The binder covered a mostly helical surface on an ArsR-type helix-turn-helix protein from Bacillota, where aromatic and aliphatic side chains lay among charged ones. All structures and binding effects here were computed, and only experiments could confirm them.

Target sequence: MGENNIFKVLADKQRRDILVMLKDGRLNAGEIAERLSVTPAALSYHLKLLKGADLIMEYKSKNFIYYELNTTVLDELILWIEQFGGSRK

Starting minibinder, 92 residues: SKFFRSKAARQLIKEFDKNREAFRKALEKALKFMREIDPDESDEEFEKRAEELKEEIADILAAEGVEEAGPVSNILYIIIIVAYRRKKKRAQ

Computed backbone of the complex, before any changes:
Amino acid sequence: MGENNIFKVLADKQRRDILVMLKDGRLNAGEIAERLSVTPAALSYHLKLLKGADLIMEYKSKNFIYYELNTTVLDELILWIEQFGGSRK
Amino acid sequence: SKFFRSKAARQLIKEFDKNREAFRKALEKALKFMREIDPDESDEEFEKRAEELKEEIADILAAEGVEEAGPVSNILYIIIIVAYRRKKKRAQ
């Protein structure tokens, strides 16, 4: 229930680092695991939590599973911040 | 909110609604930072400045009694990194 809470998911620095890695485009799990220097099992847990919070998307292409930032979520958050500044007097 | 479909966005906005005045101070700082992004800045320089802002925002929110000060600042940090990347790409 609370495990998919975005605040708890982003409390872990490695999960934040994953999101920063994905800022430039999609990566497969191997590429992410290599950059974090973690086992595939440890990475799988992080990715599960990030997916459950709707922060990343998973899709299969050929023989790989890829991850990318959920642009719908991030665009909504950016728009929300920009609206805050645009109307405040 | 009707304008925000994602679960993550709704969770963040709900937290902001609990403490709107405290978040006003934090969001004004975040928005100013985002407007002042220099697309010629190196990724490393930008990420260091963004990390410092994240800590400042967490302190502002904590001083105002926001229970989720750290987590909120983490979300704002990610938003700022993405905004930076978009602005840098547009400048290319």
């Amino acid at each position: 229930m609370g495990e998919n809470n975005i605040f708890k998911v982003l409390a872990d620095k490695q999960r934040r680092d994953i999101l920063v890695m994905l800022k430039d485009g999609r990566l497969n799990a191997g590429e992410i695991a290599e950059r974090l220097s973690v086992t595939p099992a440890a990475l799988s847990y992080h990715l599960k939590l990030l997916k459950g919070a709707d922060l990343i998307m998973e899709y299969k292409s050929k023989n790989f599973i890829y991850y990318e930032l959920n642009t719908t979520v991030l665009d909504e958050l950016i728009l929300w911040i920009e609206q805050f500044g645009g109307s405040r007097k | 909110s009707k304008f925000f479909r994602s679960k993550a966005a709704r969770q963040l906005i709900k937290e902001f609604d609990k403490n709107r005045e405290a978040f006003r101070k934090a969001l004004e700082k975040a928005l100013k930072f985002m407007r002042e992004i220099d697309p010629d800045e190196s990724d490393e320089e930008f990420e260091k400045r963004a990390e410092e802002l994240k800590e400042e925002i967490a302190d502002i929110l904590a001083a105002e009694g926001v229970e989720e000060a750290g987590p909120v600042s983490n979300i704002l940090y990610i938003i700022i990194i993405v905004a930076y990347r978009r602005k840098k790409k547009r400048a290319q």

Each candidate was compared with the parent sequence, meaning the best design so far. Residues are the binder's unless assigned to the target.

## Candidate 1: positions 68, 72, 85

Phenylalanine in place of both Glu68 and Val72, with isoleucine in place of Arg85, weakened the modelled interaction. Neither new ring kept its predecessor's contact with target Phe7, and position 85 traded a salt bridge to target Asp24 for contact with target Leu69. The whole binder also shifted, further obscuring individual effects.

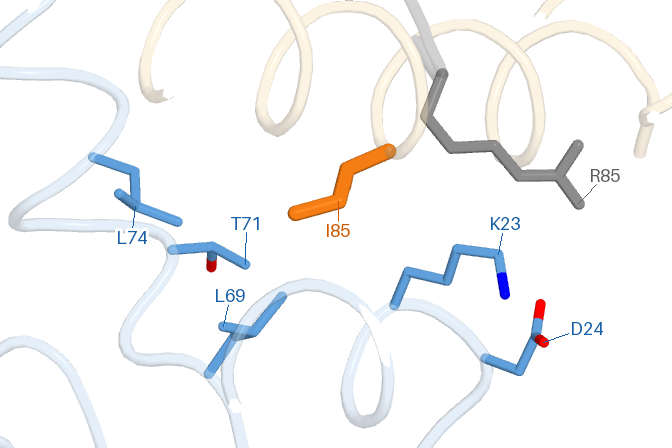
Isoleucine (orange, new) in place of Arg85 (gray, old), with target Lys23, Asp24 and Leu69 (blue). Only one of the repeated predictions is pictured each time, with dashes for its possible hydrogen bonds; a bond that most other predictions lack is treated as absent in the text.

## Candidate 2: position 74

With glutamine in place of Asn74, on helix 4, the design was predicted to bind worse. Asparagine had hydrogen-bonded to the backbone of target Leu10. Glutamine still touched target Arg16 but lost that bond, perhaps because its extra carbon misplaced the amide.

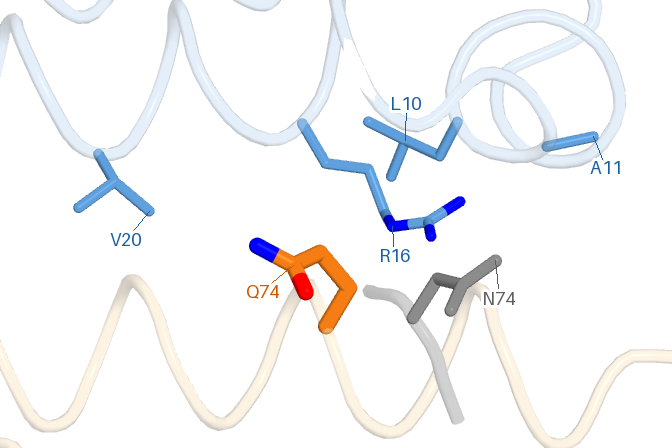
Glutamine in place of Asn74, near target Leu10 and Arg16.

## Candidate 3: position 85

Valine in place of Arg85, on helix 4, was predicted to be harmless, but was not kept. Contact with target Lys23 survived while the salt bridge to target Asp24 disappeared, suggesting that this charge pair contributed little.

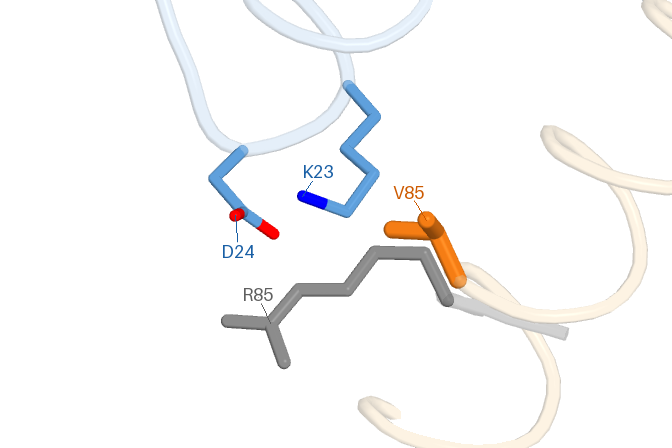
Valine in place of Arg85, beside target Lys23 and Asp24.

## Candidate 4: position 3

Lysine in place of Phe3 left predicted binding about the same, and the parent sequence stayed. This loop residue had only grazed target Glu76, and lysine found no lasting partner.

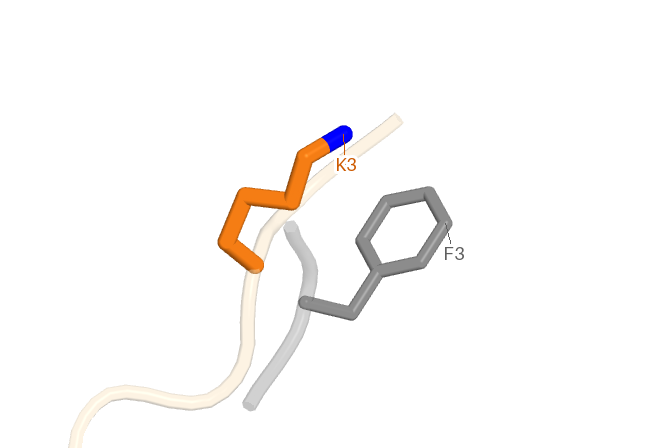
Lysine in place of Phe3, with no target residue nearby.

## Candidate 5: positions 11, 68, 86

Arginine in place of Gln11, aspartate in place of Glu68 and isoleucine in place of Arg86 brought a large predicted loss. The originals had, respectively, hydrogen-bonded to the backbone of target Ile6, touched target Phe7 and paired with target Asp75. The candidate could not be placed reliably, so its contacts were unknown.

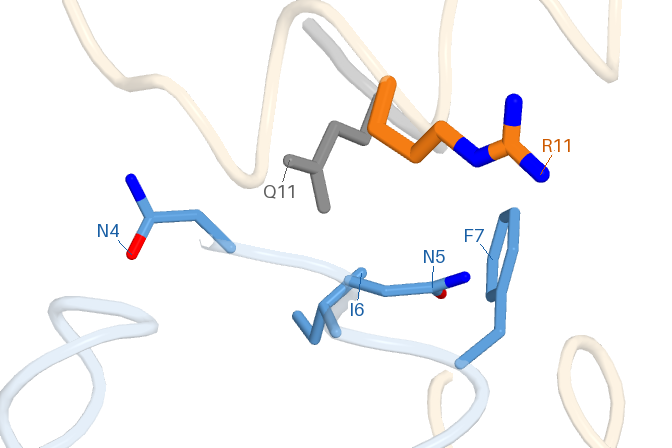
Arginine in place of Gln11, near target Asn4 and Ile6.

## Candidate 6: position 77

Tryptophan in place of Tyr77, on helix 4, was predicted to be harmful. The larger ring kept contact with target Val20 and reached target Arg16, but Glu47 lost its salt bridge to target Lys23. The added bulk may have disturbed the surrounding fit.

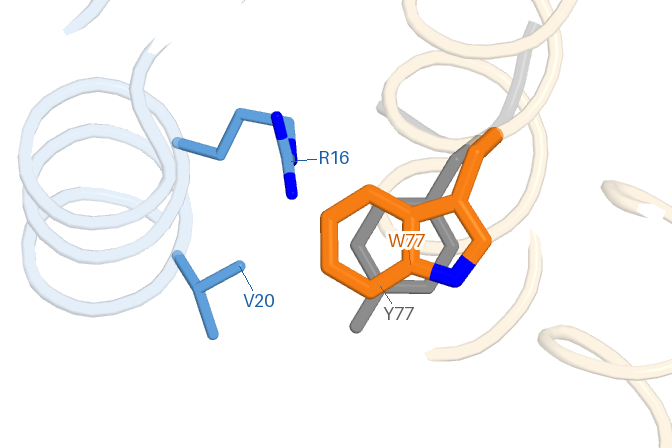
Tryptophan in place of Tyr77, beside target Arg16 and Val20.

## Candidate 7: positions 34, 47, 85

Glutamate in place of Met34, aspartate in place of Glu47 and tyrosine in place of Arg85 made the modelled interaction much weaker. Positions 47 and 85 lost their salt bridges to target Lys23 and Asp24. Met34 had only brushed target Ile81, though a charge there might have unsettled the binder's own packing.

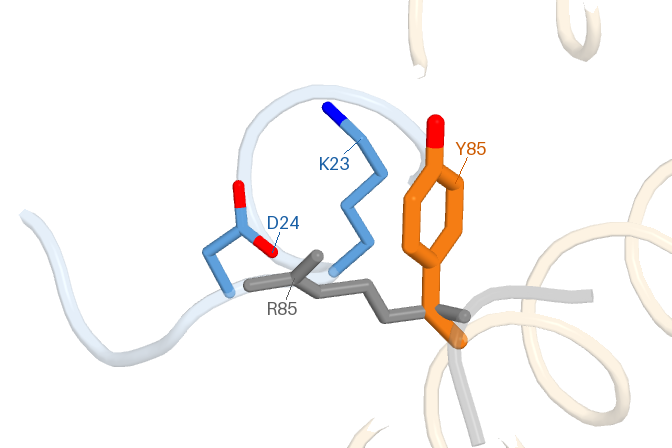
Tyrosine in place of Arg85, near target Lys23 and Asp24.

## Candidate 8: positions 74, 78, 85

Glutamine in place of Asn74, threonine in place of Ile78 and glycine in place of Arg85 made binding far less likely, by the model. Gln74 hydrogen-bonded to target Arg16 instead of the target backbone, Thr78 brought a polar group against target Leu19, and Gly85 had no partner. Glycine and threonine may also have destabilized helix 4.

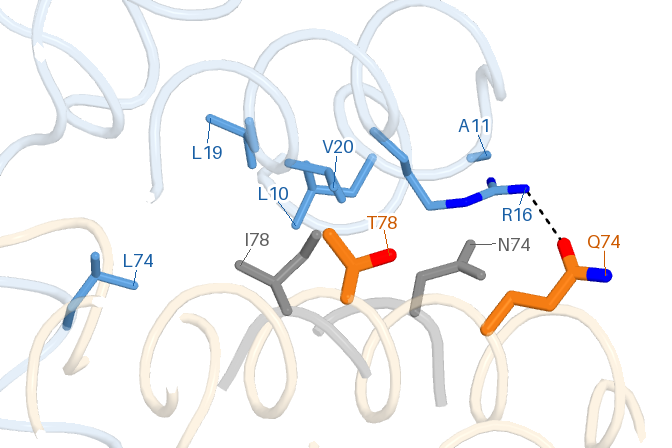
Threonine in place of Ile78 and glutamine in place of Asn74, near target Leu10, Arg16 and Leu19.

## Candidate 9: position 12

Tryptophan in place of Leu12, on helix 1, gave a predicted gain and entered the parent sequence. Leucine had only skimmed target Phe7 and Leu77, whereas tryptophan rested against both and reached target Trp80. Its broad ring probably filled hydrophobic space that leucine had left open.

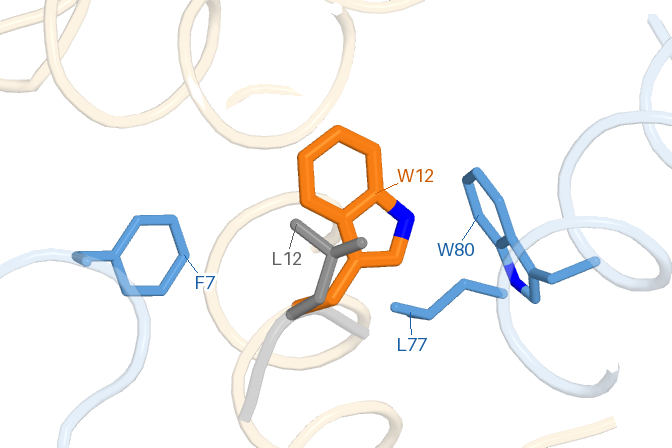
Tryptophan in place of Leu12, among target Phe7, Leu77 and Trp80.

## Candidate 10: positions 5, 11, 12

With lysine in place of Arg5, glutamate in place of Gln11 and leucine in place of Trp12, predicted binding worsened. Lys5 preserved the backbone hydrogen bond to target Glu76, but Glu11 lost the bond to target Asn4, and Leu12 fell short of target Trp80. Undoing the tryptophan plausibly contributed.

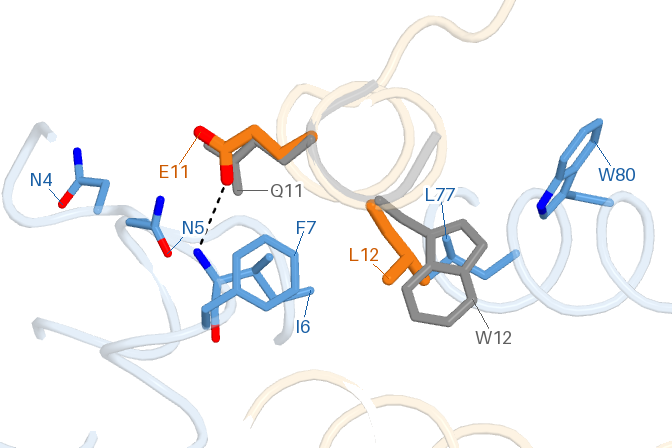
Glutamate in place of Gln11 and leucine in place of Trp12, near target Asn4, Ile6, Phe7 and Trp80.

## Candidate 11: positions 24, 71, 78

Glutamate in place of Arg24, alanine in place of Pro71 and tryptophan in place of Ile78 were predicted to be very harmful together. Glu24 gained a salt bridge to target Arg88, Ala71 stayed on target Phe7, and Trp78 reached additional target leucines. Asn74 lost its bond to the target backbone, possibly through crowding, but the contacts did not fully explain the drop.

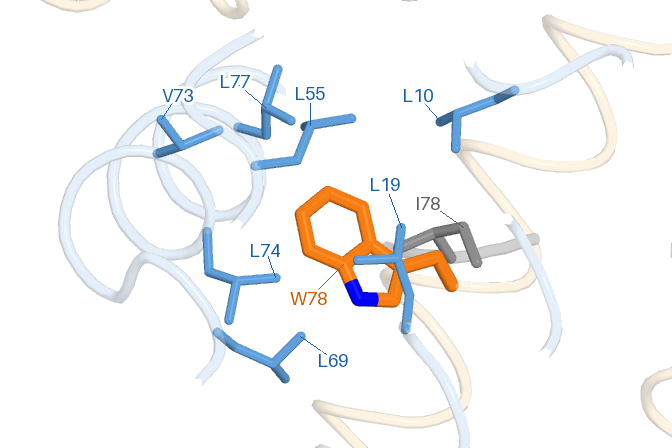
Tryptophan in place of Ile78, among target Leu19, Leu55, Leu69 and Leu74.

## Candidate 12: positions 3, 11, 74

Leucine in place of Phe3, glutamate in place of Gln11 and lysine in place of Asn74 greatly weakened the modelled interaction. Position 3 remained unengaged, and Glu11 again lost the bond to target Asn4. Lys74 gave up hydrogen bonds to target Leu10 and Arg16 and put a positive charge beside that arginine, probably causing repulsion.

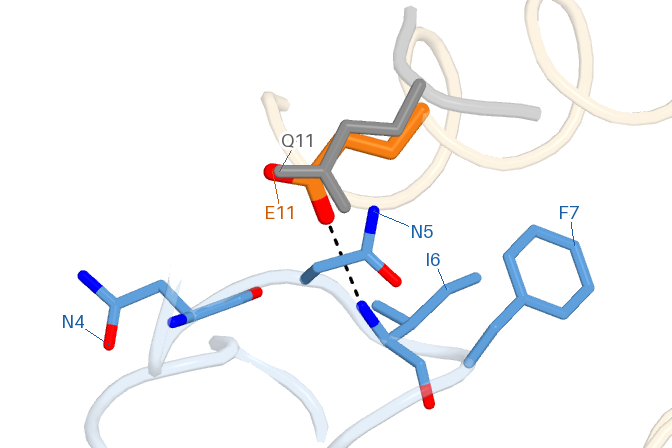
Glutamate in place of Gln11, near target Asn4 and Ile6.

## Candidate 13: positions 6, 24, 28

Histidine in place of Ser6, tryptophan in place of Arg24 and methionine in place of Glu28 produced a large predicted loss. Ser6 had hydrogen-bonded to target Glu76 through both backbone and side chain, while histidine bonded to target Thr72 instead. Trp24 and Met28 both touched target Phe84, apparently without compensating.

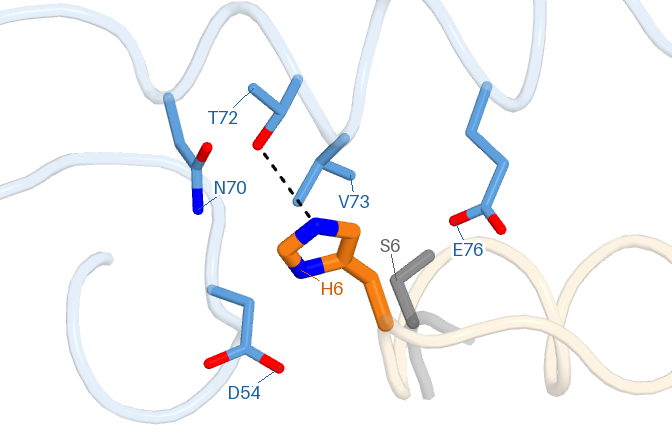
Histidine in place of Ser6, near target Thr72, Val73 and Glu76.

## Candidate 14: position 81

Leucine in place of Ile81, on helix 4, made binding less likely, by the model. Both isomers touched target Val20, and the small rearrangements elsewhere offered no clear explanation.

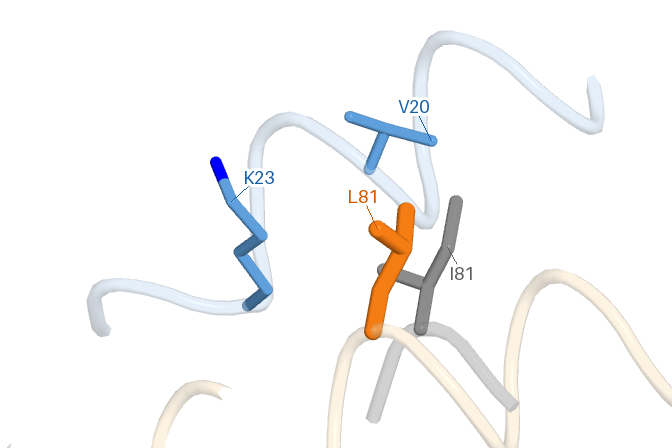
Leucine in place of Ile81, beside target Val20 and Lys23.

## Candidate 15: position 8

With glutamate in place of Ala8, on helix 1, the design was predicted to bind far worse. Alanine had nestled against target Ile6, whereas glutamate only grazed target Asn4. The binder shifted, and Arg5 and Ser6 lost their hydrogen bonds to target Glu76. This nonpolar spot seemingly could not accommodate a longer, charged side chain.

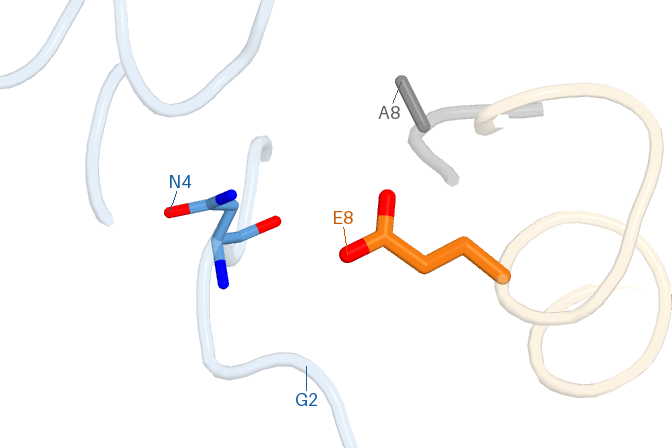
Glutamate in place of Ala8, near target Gly2 and Asn4, with the old binder overlaid on the new pose.

## Candidate 16: positions 13, 74, 83

Glutamine in place of both Ile13 and Asn74, with leucine in place of Ala83, strengthened the modelled interaction, and all three were kept. Gln13 stayed against target Trp80 and added a hydrogen bond to it, while Leu83 offered target Ile78 a larger nonpolar partner. Elsewhere, Glu68 gained a salt bridge to target Lys8.

Gln74 lost asparagine's hydrogen bonds and had been a predicted loss alone. The other changes may have outweighed it, but none was tested separately in this parent sequence.

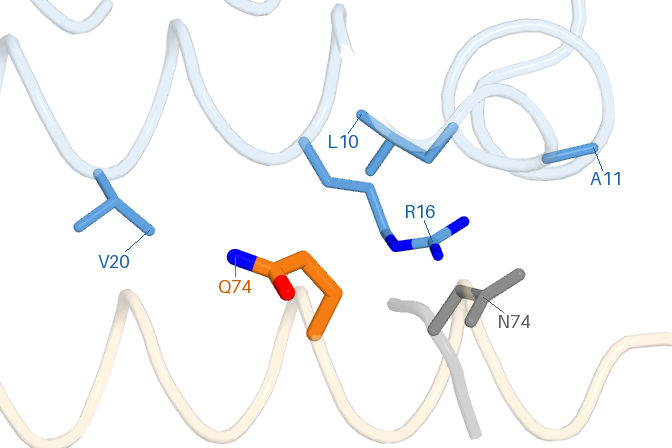
Glutamine in place of Asn74, beside target Leu10 and Arg16.

## Candidate 17: positions 71, 75, 77

Leucine in place of Pro71, phenylalanine in place of Ile75 and valine in place of Tyr77 led to a large predicted loss. Pro71 and Ile75 had covered target Phe7 and Leu10, and Tyr77 had met target Val20. No trustworthy arrangement emerged, so crowding along helix 4 remained only a guess.

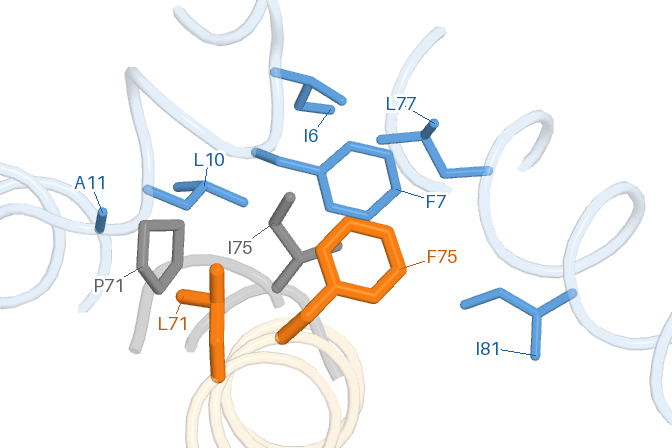
Phenylalanine in place of Ile75 and leucine in place of Pro71, near target Ile6, Phe7 and Leu10.

## The resulting design

Candidate 16 was the best overall and was predicted to bind far better than the start. It carried Trp12, Gln13, Gln74 and Leu83, and its interface was modelled with confidence.

Final sequence: SKFFRSKAARQWQKEFDKNREAFRKALEKALKFMREIDPDESDEEFEKRAEELKEEIADILAAEGVEEAGPVSQILYIIIIVLYRRKKKRAQ

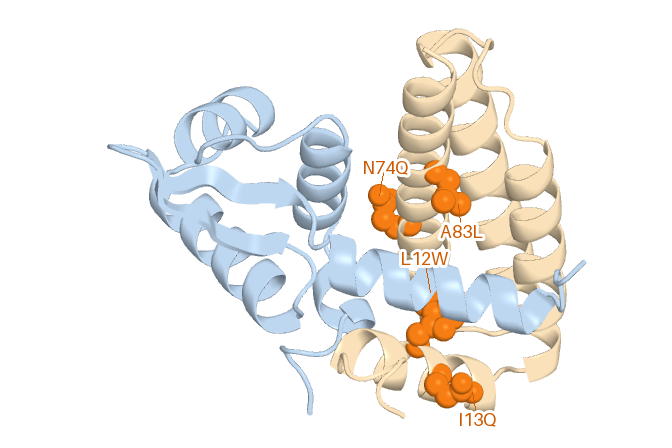
The final complex, with the target pale blue, the binder pale orange and side chains that differ from the start as orange spheres.

The predictions favored a large aromatic residue at position 12, spanning target Phe7, Leu77 and Trp80, the only change that helped alone. Phe16, Leu27 and Leu31 covered the patch around target Trp80 and Phe84, while Pro71, Ile75, Ile78 and Ile79 formed the nonpolar face of helix 4. Tyrosine was preferred to tryptophan at 77, and isoleucine to leucine at 81. Glutamine at 13 and leucine at 83 were supported only as part of a combination.

Around that core, the predictions favored a small residue at 8, serine at 6 to engage target Glu76, and neutral amides at 11 and 74. Positions 3 and 85 showed some tolerance. The models argued against glutamate at 8 and, less certainly because the changes came in groups, against a positive charge beside target Arg16 or bulky aromatics at 72, 75 and 78.